# Substitutions in a minibinder against a Paenibacillus MarR regulator

The target is a MarR-family transcriptional regulator from an unclassified Paenibacillus.

Target sequence: MKTINEMRTGALLRSAYQEVAKIINQKMESVGYEDIRTTHTPVLQPLYFSDSGLTATELAERSGITKQSMGELVKYLERQGYIHREKSQKDLRAWLIVLTPKGIEMMNKLYGIVTELDEEFAKKFGEESFSDLRDKLLNFIPIVQTINKR

Starting binder: VKLDENIDLDTVSPAEADRQMEAFAKYLKKALKEKGFIPEDEKPHPFLVFDIARDLLKEGRLPDDLKKKFEVFARIIHYLVELFPGV

Structure prediction before any mutation:
């Protein structure tokens, strides 16, 4: 097929992500999180693993999106009650963004959904084949990051 | 997969780090169930296991024999999270 033969790696990765994201978003909606999309994870994921929160600047730097786009994501998630601001204990002039209890509960549900989805992928794709795909992606991404730094 | 408590995050491949993350999560999940911190019929995903163990450590309730395992698990998670942001 001409279109498939002309697709390069970047287009294939985007297509695969878009299909996976549709499933995750639909499953989150089905369990009551209609206001969350996979596009919110640049804010949510770093906060889940943070001990004491992160500034909006730190979130933008980690995710590689603009400070303006990060600000819009933070405002939305704060309005929906998933995050809030706390004063930094180390720097009383700094505001840290942290997950609320609602945010933590939502993230635990999201991680449960993606774990179950990976199990389904493994069953349908083949356990060994899916494990090999994961290994290759995990090793490939840092190579691309290295190229970007040049 | 055997636990590598001496994993070198400067040289390990991301795929091996991910396998170690899963192995540590499985070990901690089993140990926390045996000690009564997780119900036996629950099947928490690896990141929920991390969150539970982290809370127990902050509360001074994480058993001493699990502290090294949790320290290594947390280092692997933070390595992976920084390497794959927004995932």
């Amino acid at each position: 097929m001409k279109t498939i033969n002309e697709m390069r790696t970047g287009a294939l990765l985007r297509s695969a992500y878009q299909e996976v994201a549709k499933i995750i978003n639909q499953k989150m909606e089905s369990v009551g999180y209609e206001d969350i999309r996979t596009t919110h994870t640049p804010v949510l994921q770093p906060l889940y693993f943070s001990d004491s929160g992160l500034t909006a600047t730190e979130l933008a730097e980690r995710s590689g999106i603009t400070k303006q786009s990060m600000g819009e994501l933070v405002k939305y998630l704060e309005r929906q009650g998933y995050i809030h601001r706390e004063k930094s204990q180390k720097d009383l002039r700094a505001w840290l963004i942290v997950l609320t209890p609602k945010g933590i509960e939502m993230m635990n549900k999201l991680y449960g959904i993606v774990t179950e989805l990976d199990e389904e992928f493994a069953k349908k794709f083949g356990e060994e084949s899916f494990s090999d795909l994961r290994d290759k992606l995990l090793n490939f991404i840092p190579i691309v990051q290295t190229i970007n730094k040049r | 997969v055997k636990l590598d408590e001496n994993i070198d995050l400067d040289t390990v491949s991301p795929a091996e780090a991910d396998r170690q993350m899963e192995a540590f999560a499985k070990y901690l999940k089993k140990a926390l169930k045996e000690k009564g911190f997780i119900p036996e019929d629950e099947k928490p995903h690896p990141f929920l296991v991390f969150d539970i163990a982290r809370d127990l450590l902050k509360e001074g309730r994480l058993p001493d024999d699990l502290k090294k395992k949790f320290e290594v698990f947390a280092r692997i998670i933070h390595y992976l999270v920084e390497l794959f942001p927004g995932v």

All structures and binding changes here are computational predictions, and none has been confirmed by measurement.

## Pro14Ile and Arg54Lys

In the starting binder, our first template, Pro14 rests on target Leu138, and Arg54 hydrogen-bonds to the backbone of target Tyr48 and Ser50. The mutant is predicted to bind much less tightly. Ile14 adds contact with target Pro142, while Lys54 trades its backbone bonds for a salt bridge to target Asp51. Lysine may be unable to replace arginine's broad hydrogen-bonding group, though either substitution could be responsible.

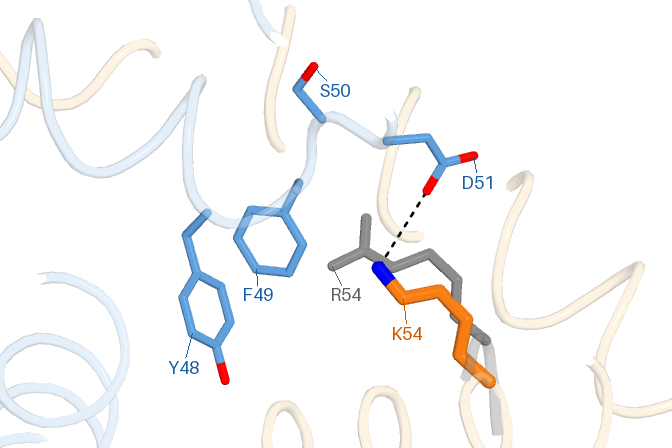
Arg54Lys near target Tyr48, Phe49, Ser50 and Asp51, with the old side chain gray, the new one orange and target residues blue. In every panel, a dashed line is a polar contact in that particular model; the text counts only contacts that most of the models share.

## Glu82Tyr

Binder Glu82 only grazes target Arg62. Predicted binding improves, and this mutant becomes the template. Tyr82 lies against the arginine, suggesting that an aromatic face serves better here than a loosely placed negative charge.

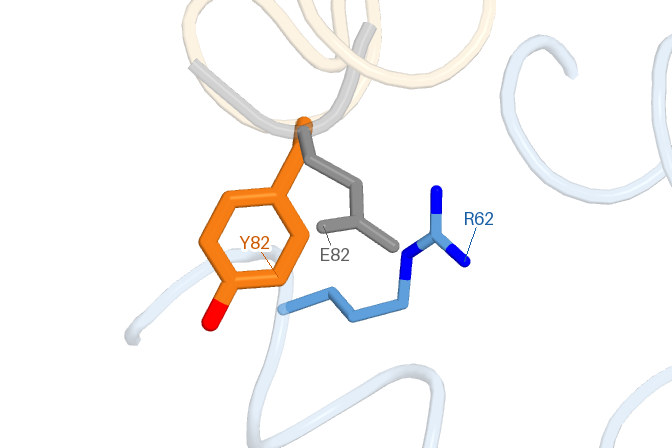
Glu82Tyr beside target Arg62.

## Phe84Val and Val87Ile

Binder Phe84 touches target Leu138 and Ile141 and bonds through its backbone to Gln45. The binder's terminal Val87 contacts target Thr38, Thr41 and Leu110, with backbone bonds to Tyr17 and Thr41. The pair strengthens predicted binding, and both are carried forward. Val84 keeps only its backbone bond, while Ile87 leaves target Thr38 and reaches Gln45 and Tyr111. Binder Leu83 now meets target Ile141. The tail may fit better, but the credit cannot be divided.

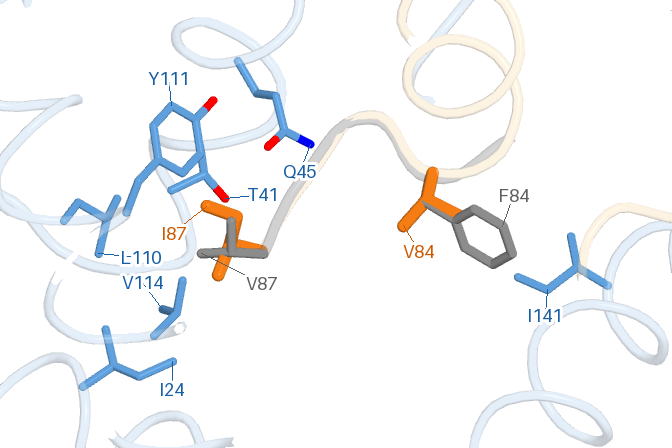
Val87Ile and Phe84Val among target Thr41, Gln45, Leu110, Tyr111 and Ile141.

## Lys2Glu, Asp18Trp and Phe47Gly

Binder Lys2 has no steady contact, and Asp18 forms a salt bridge with target Arg134. Binder Phe47 touches target Phe49 and Tyr111 and bonds through its backbone to Tyr48. Modelling suggests greatly diminished binding. No reliable complex emerges, so the loss of the salt bridge is only a possible cause.

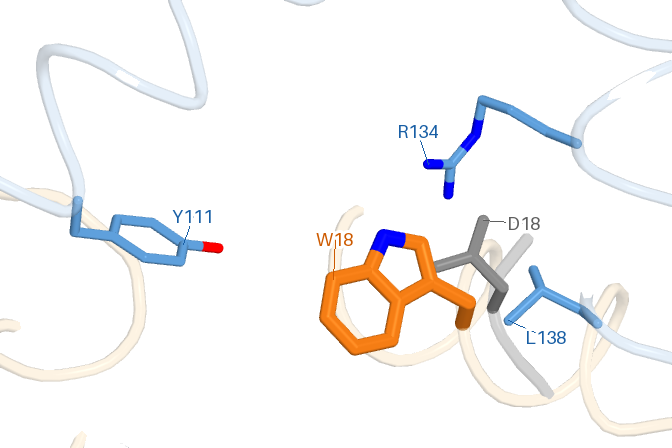
Asp18Trp near target Tyr111, Arg134 and Leu138.

## Ala15Tyr, Phe47Tyr and Gly86Tyr

Binder Ala15 sits against target Asp135, with a backbone bond to Asn139. Binder Phe47 lies against target Phe49 and Tyr111, and Gly86 skims target Thr41, Pro42 and Gln45. This mutant is a far weaker predicted binder than the template. Its placement is uncertain, and the added bulk may crowd any of these sites.

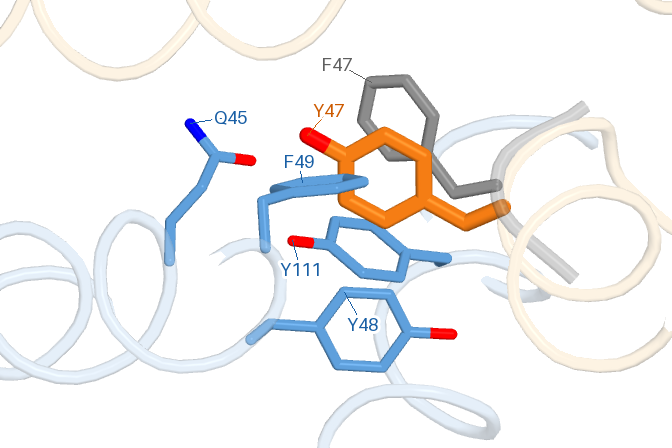
Phe47Tyr laid onto the template's pose, near target Gln45, Tyr48, Phe49 and Tyr111.

## Ser13Asn, Phe47Tyr and Pro85Val

Binder Ser13 brushes target Asn139, Phe47 meets target Phe49 and Tyr111, and Pro85 makes a backbone bond to target Gln45. The mutant is probably a much worse binder, by prediction. Asn13 gains a hydrogen bond to target Asn139, and Tyr47 keeps the old contacts. Val85 touches target Pro42 and Gln45 but loses the backbone bond, as does binder Ile87 with target Tyr17. Removing proline may loosen the tail, although Phe47Tyr is also suspect.

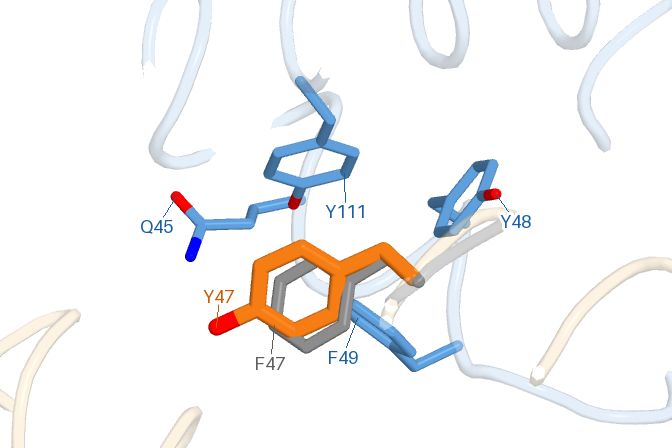
Phe47Tyr among target Gln45, Tyr48, Phe49 and Tyr111.

## His45Glu and Tyr82Glu

Binder His45 hydrogen-bonds to the backbone of target Asn108 and touches Tyr111 and Thr115, while binder Tyr82 leans on target Arg62. The mutant is expected to bind far less tightly, and yields no dependable structure. It undoes the earlier gain at position 82, and glutamate cannot normally donate a hydrogen bond to a backbone carbonyl as histidine can.

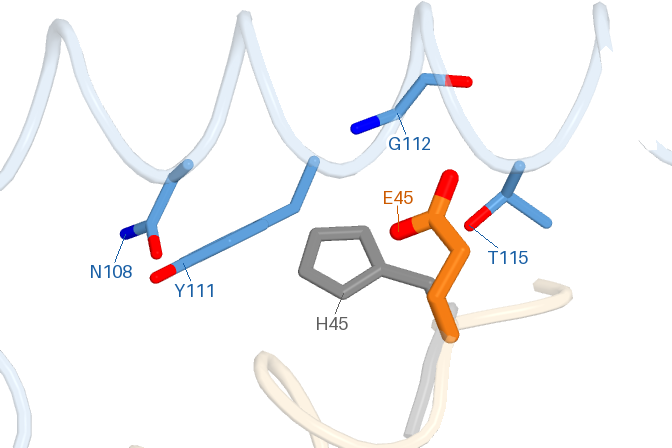
His45Glu laid onto the template's pose, near target Asn108, Tyr111, Gly112 and Thr115.

## Val1Glu

Binder Val1 makes no lasting contact with the target. Computed binding deteriorates sharply. Glu1 makes none either, but the binder shifts and its Ile87 loses target Gln45. The contacts do not explain so large a drop.

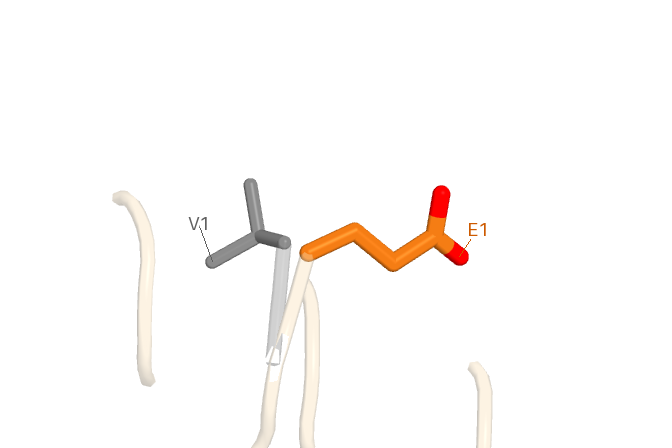
Val1Glu, with the old binder laid onto the new pose and no target residue close enough to draw.

## Leu48Lys, Asp51Gln and Ile87Val

Binder Leu48 grazes target Tyr48 and Asn108, and binder Asp51 touches that same tyrosine. Binder Ile87 contacts target Thr41, Gln45, Leu110 and Tyr111. These substitutions weaken predicted binding. Lys48 stays marginal, and Gln51 adds a bond to the backbone of target Tyr48. Val87 exchanges target Gln45 and Tyr111 for Thr38, and the tail's backbone bonds rearrange. The new charge or the smaller terminal residue may be responsible.

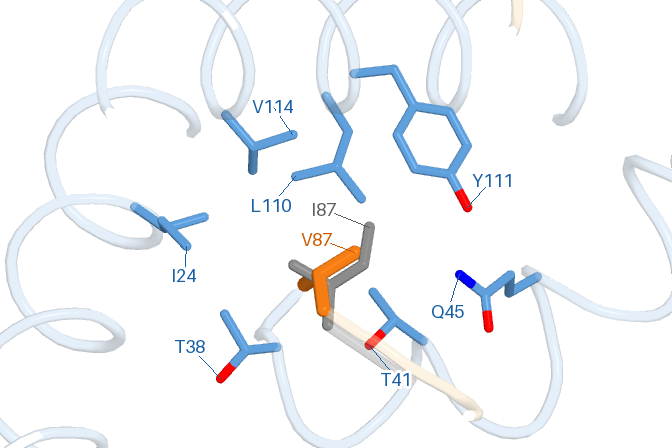
Ile87Val among target Thr38, Thr41, Gln45, Leu110 and Tyr111.

## Arg19Lys, Phe47Gly and Asp51Gln

Binder Arg19 pairs with target Asp135, Phe47 rests on target Phe49 and Tyr111, and Asp51 touches target Tyr48. The model estimates a boost in binding, making this the new template. Lys19 keeps the salt bridge, and Gly47 retains only its backbone bond to target Tyr48. Gln51 bonds to that tyrosine's backbone, and binder His45 gains a backbone partner in target Gly112. The new hydrogen bonds may outweigh the lost ring. Phe47Gly and Asp51Gln each appeared in a weaker mutant, so a combination's outcome cannot be assigned to every member.

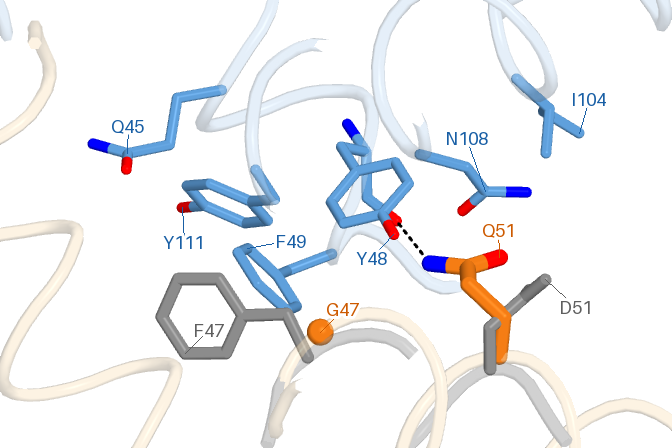
Phe47Gly and Asp51Gln near target Tyr48, Phe49, Asn108 and Tyr111.

## Leu48Glu, His78Lys and Ile87Val

Binder Leu48 skims target Tyr48 and Asn108, His78 touches target Phe49 and bonds to its backbone, and Ile87 sits by target Leu110 and Tyr111. The mutant is a weaker predicted binder. Glu48 remains peripheral, Lys78 has no steady partner, and Val87 keeps only a backbone bond to target Thr41. Losing hold at both the helix and the tail plausibly explains the decline.

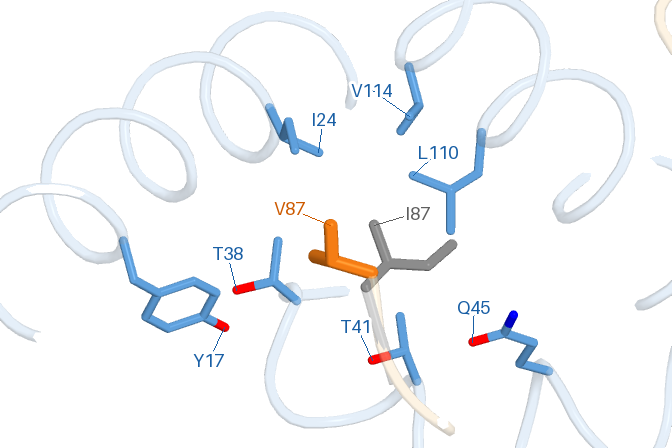
Ile87Val near target Tyr17, Thr38, Thr41, Gln45 and Leu110.

## Val81Phe

Binder Val81 nestles against target Gln45, Pro46 and Phe49. The prediction points to a worse binder. Phe81 loses target Pro46, and binder Ile87 loses target Gln45, suggesting that the ring is too large for this spot.

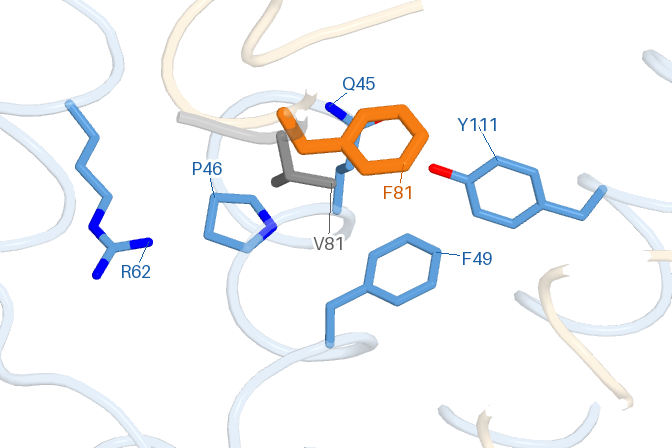
Val81Phe near target Gln45, Pro46 and Phe49.

## Ala15Phe and Asp18Phe

Binder Ala15 lies by target Asp135 and Asn139, and binder Asp18 pairs with target Arg134. The mutant is predicted to bind much less tightly. The rings touch target Asp135 and Arg134, but the salt bridges from binder positions 18 and 19 disappear, along with the backbone bond to target Asn139. This charged patch seems poorly suited to bulky aromatics.

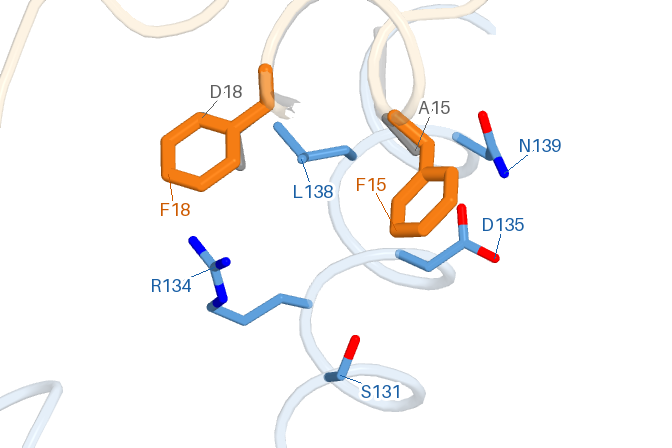
Ala15Phe and Asp18Phe near target Arg134, Asp135, Leu138 and Asn139.

## Leu48Glu, Val84Phe and Ile87Val

Binder Leu48 brushes target Tyr48 and Asn108, Val84 makes a backbone bond to target Gln45, and Ile87 reaches target Gln45 and Tyr111. Modelled binding deteriorates. Glu48 touches target Asn108, Phe84 regains target Leu138 and Ile141, and Val87 returns to target Thr38. Binder positions 84 and 85 lose their bonds to target Gln45. Reversing the earlier tail substitutions may account for this, though the charge at 48 could contribute.

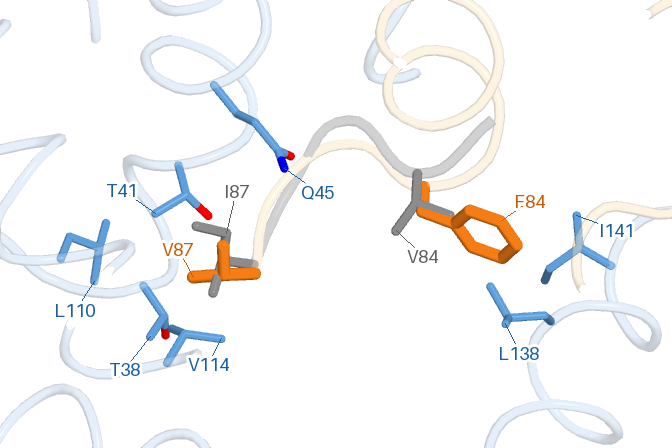
Ile87Val and Val84Phe among target Thr38, Thr41, Gln45, Leu110, Leu138 and Ile141.

## Tyr82Arg and Ile87Val

Binder Tyr82 rests on target Arg62, and Ile87 on target Thr41, Gln45, Leu110 and Tyr111. The pair makes little difference to predicted binding, and the template stays. Arg82 puts a like charge near target Arg62, and the tail loses backbone bonds to target Gln45, so the contacts do not explain the tolerance. It does caution against blaming Val87 alone for earlier declines.

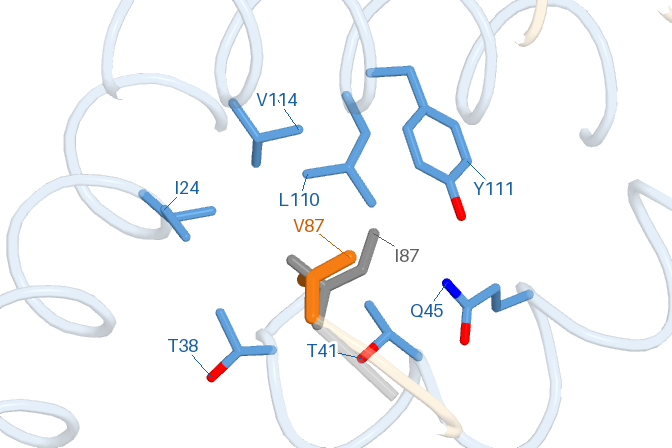
Ile87Val near target Thr38, Thr41, Gln45, Leu110 and Tyr111.

## Gly86Tyr

Binder Gly86 lightly touches target Thr41, Pro42 and Gln45. The model estimates essentially unchanged binding, and the glycine is kept. Tyr86 settles on target Pro42, while binder Ile87 loses its bond to target Tyr17, so gain and loss may cancel.

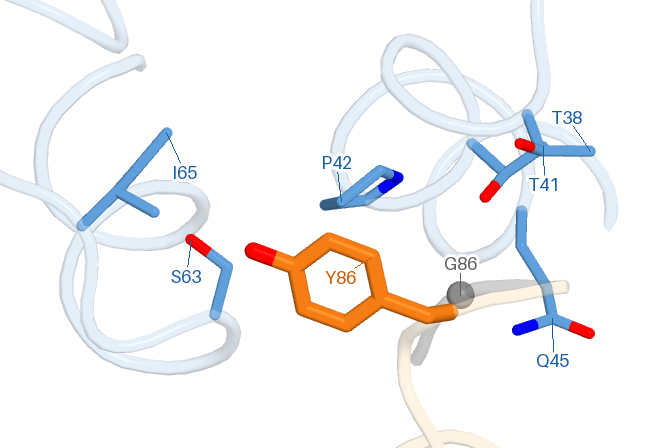
Gly86Tyr near target Thr38, Thr41, Pro42 and Gln45.

## Leu48Phe and Arg54His

Binder Leu48 grazes target Tyr48 and Asn108, while binder Arg54 bonds to the backbone of target Tyr48 and Ser50. The mutant is a far weaker predicted binder, with no trustworthy placement. Histidine may be too short to make arginine's bonds, though the ring at 48 could also interfere.

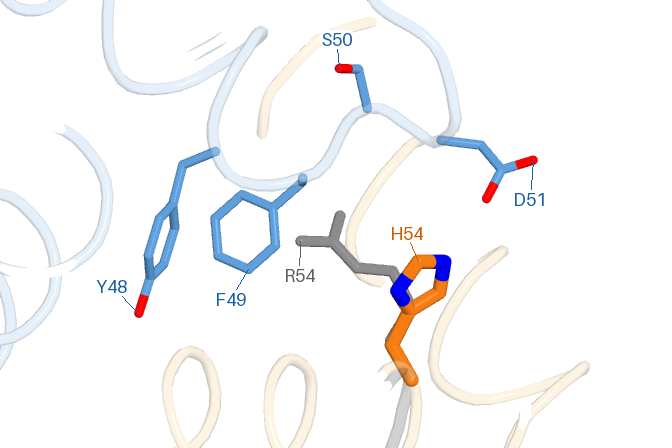
Arg54His laid onto the template's pose, near target Tyr48, Phe49, Ser50 and Asp51.

## Val81Ala

Binder Val81 contacts target Gln45, Pro46 and Phe49. The change is predicted to be roughly neutral and is not adopted. Ala81 only brushes target Gln45 and Phe49, so this site apparently tolerates lost volume better than added bulk.

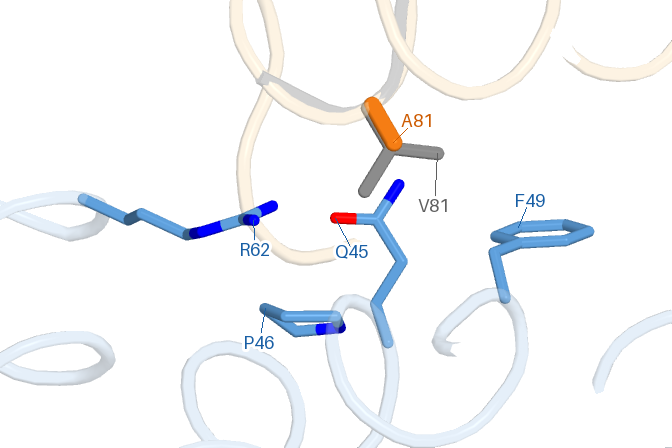
Val81Ala near target Gln45, Pro46 and Phe49.

## Gly47Gln, Ile77Val and Pro85Gln

Binder Gly47 and Pro85 make backbone bonds to target Tyr48 and Gln45, respectively, and binder Ile77 touches target Phe49. The mutant is expected to bind about as tightly as the template, which stays. Gln47 adds contact with target Tyr48, Phe49 and Tyr111, and Val77 still meets Phe49. Gln85 turns to target Ser63 and the backbone of Arg62, perhaps offsetting its lost bond. Proline is evidently not essential here.

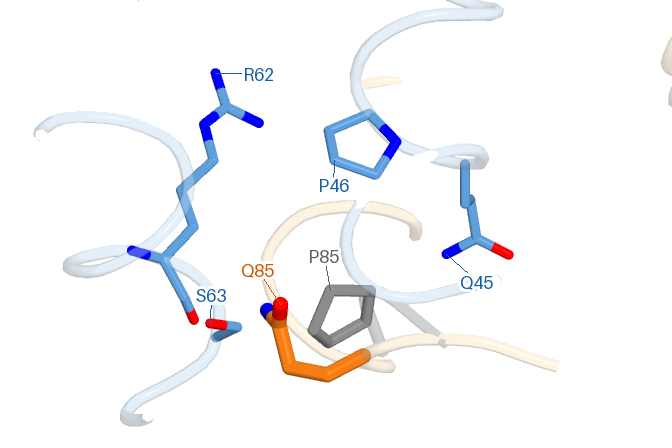
Pro85Gln near target Gln45, Pro46, Arg62 and Ser63.

## The resulting binder

The best design carries Arg19Lys, Phe47Gly, Asp51Gln, Glu82Tyr, Phe84Val and Val87Ile. It is predicted to bind far better than the starting binder, with a confidently modelled interface.

Final binder: VKLDENIDLDTVSPAEADKQMEAFAKYLKKALKEKGFIPEDEKPHPGLVFQIARDLLKEGRLPDDLKKKFEVFARIIHYLVYLVPGI

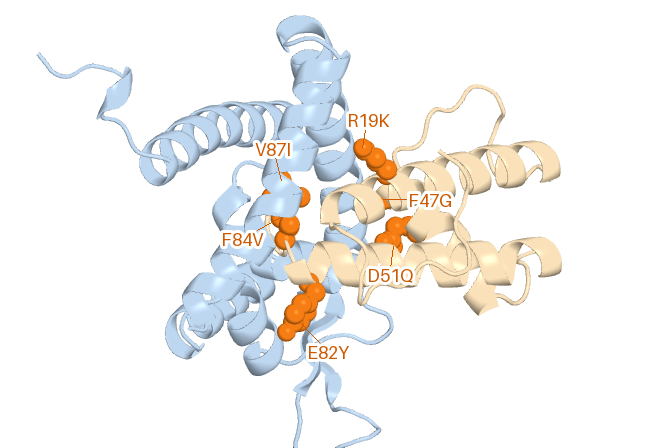
The final complex, with the target pale blue, the binder pale orange and side chains that differ from the start as orange spheres.

## What the target wants

On the binder's first helix, the predictions favor a small residue at 15, an acid at 18 facing target Arg134, and a base at 19 facing target Asp135. Around the second helix, they favor side chains that hydrogen-bond to the target backbone: His45 to Asn108 and Gly112, Gln51 to Tyr48, and Arg54 to Tyr48 and Ser50. Binder position 47 needs no ring, and accommodates glycine or glutamine.

Target Phe49 is met by binder Phe50, His78 and modest aliphatic residues at 77 and 81. Tyrosine is preferred over glutamate at binder position 82, beside target Arg62. The favored tail has Val84 and Ile87, makes backbone bonds to target Tyr17, Thr41 and Gln45, and ends in a hydrophobic side chain against target Leu110.

The predictions argue against phenylalanine at binder position 81 and, for unexplained reasons, glutamate at position 1. Aromatics at 15 or 18, tyrosine at 47, charges at 48, and replacements for His45, Arg54 or His78 also look unfavorable, although each was seen only alongside other substitutions.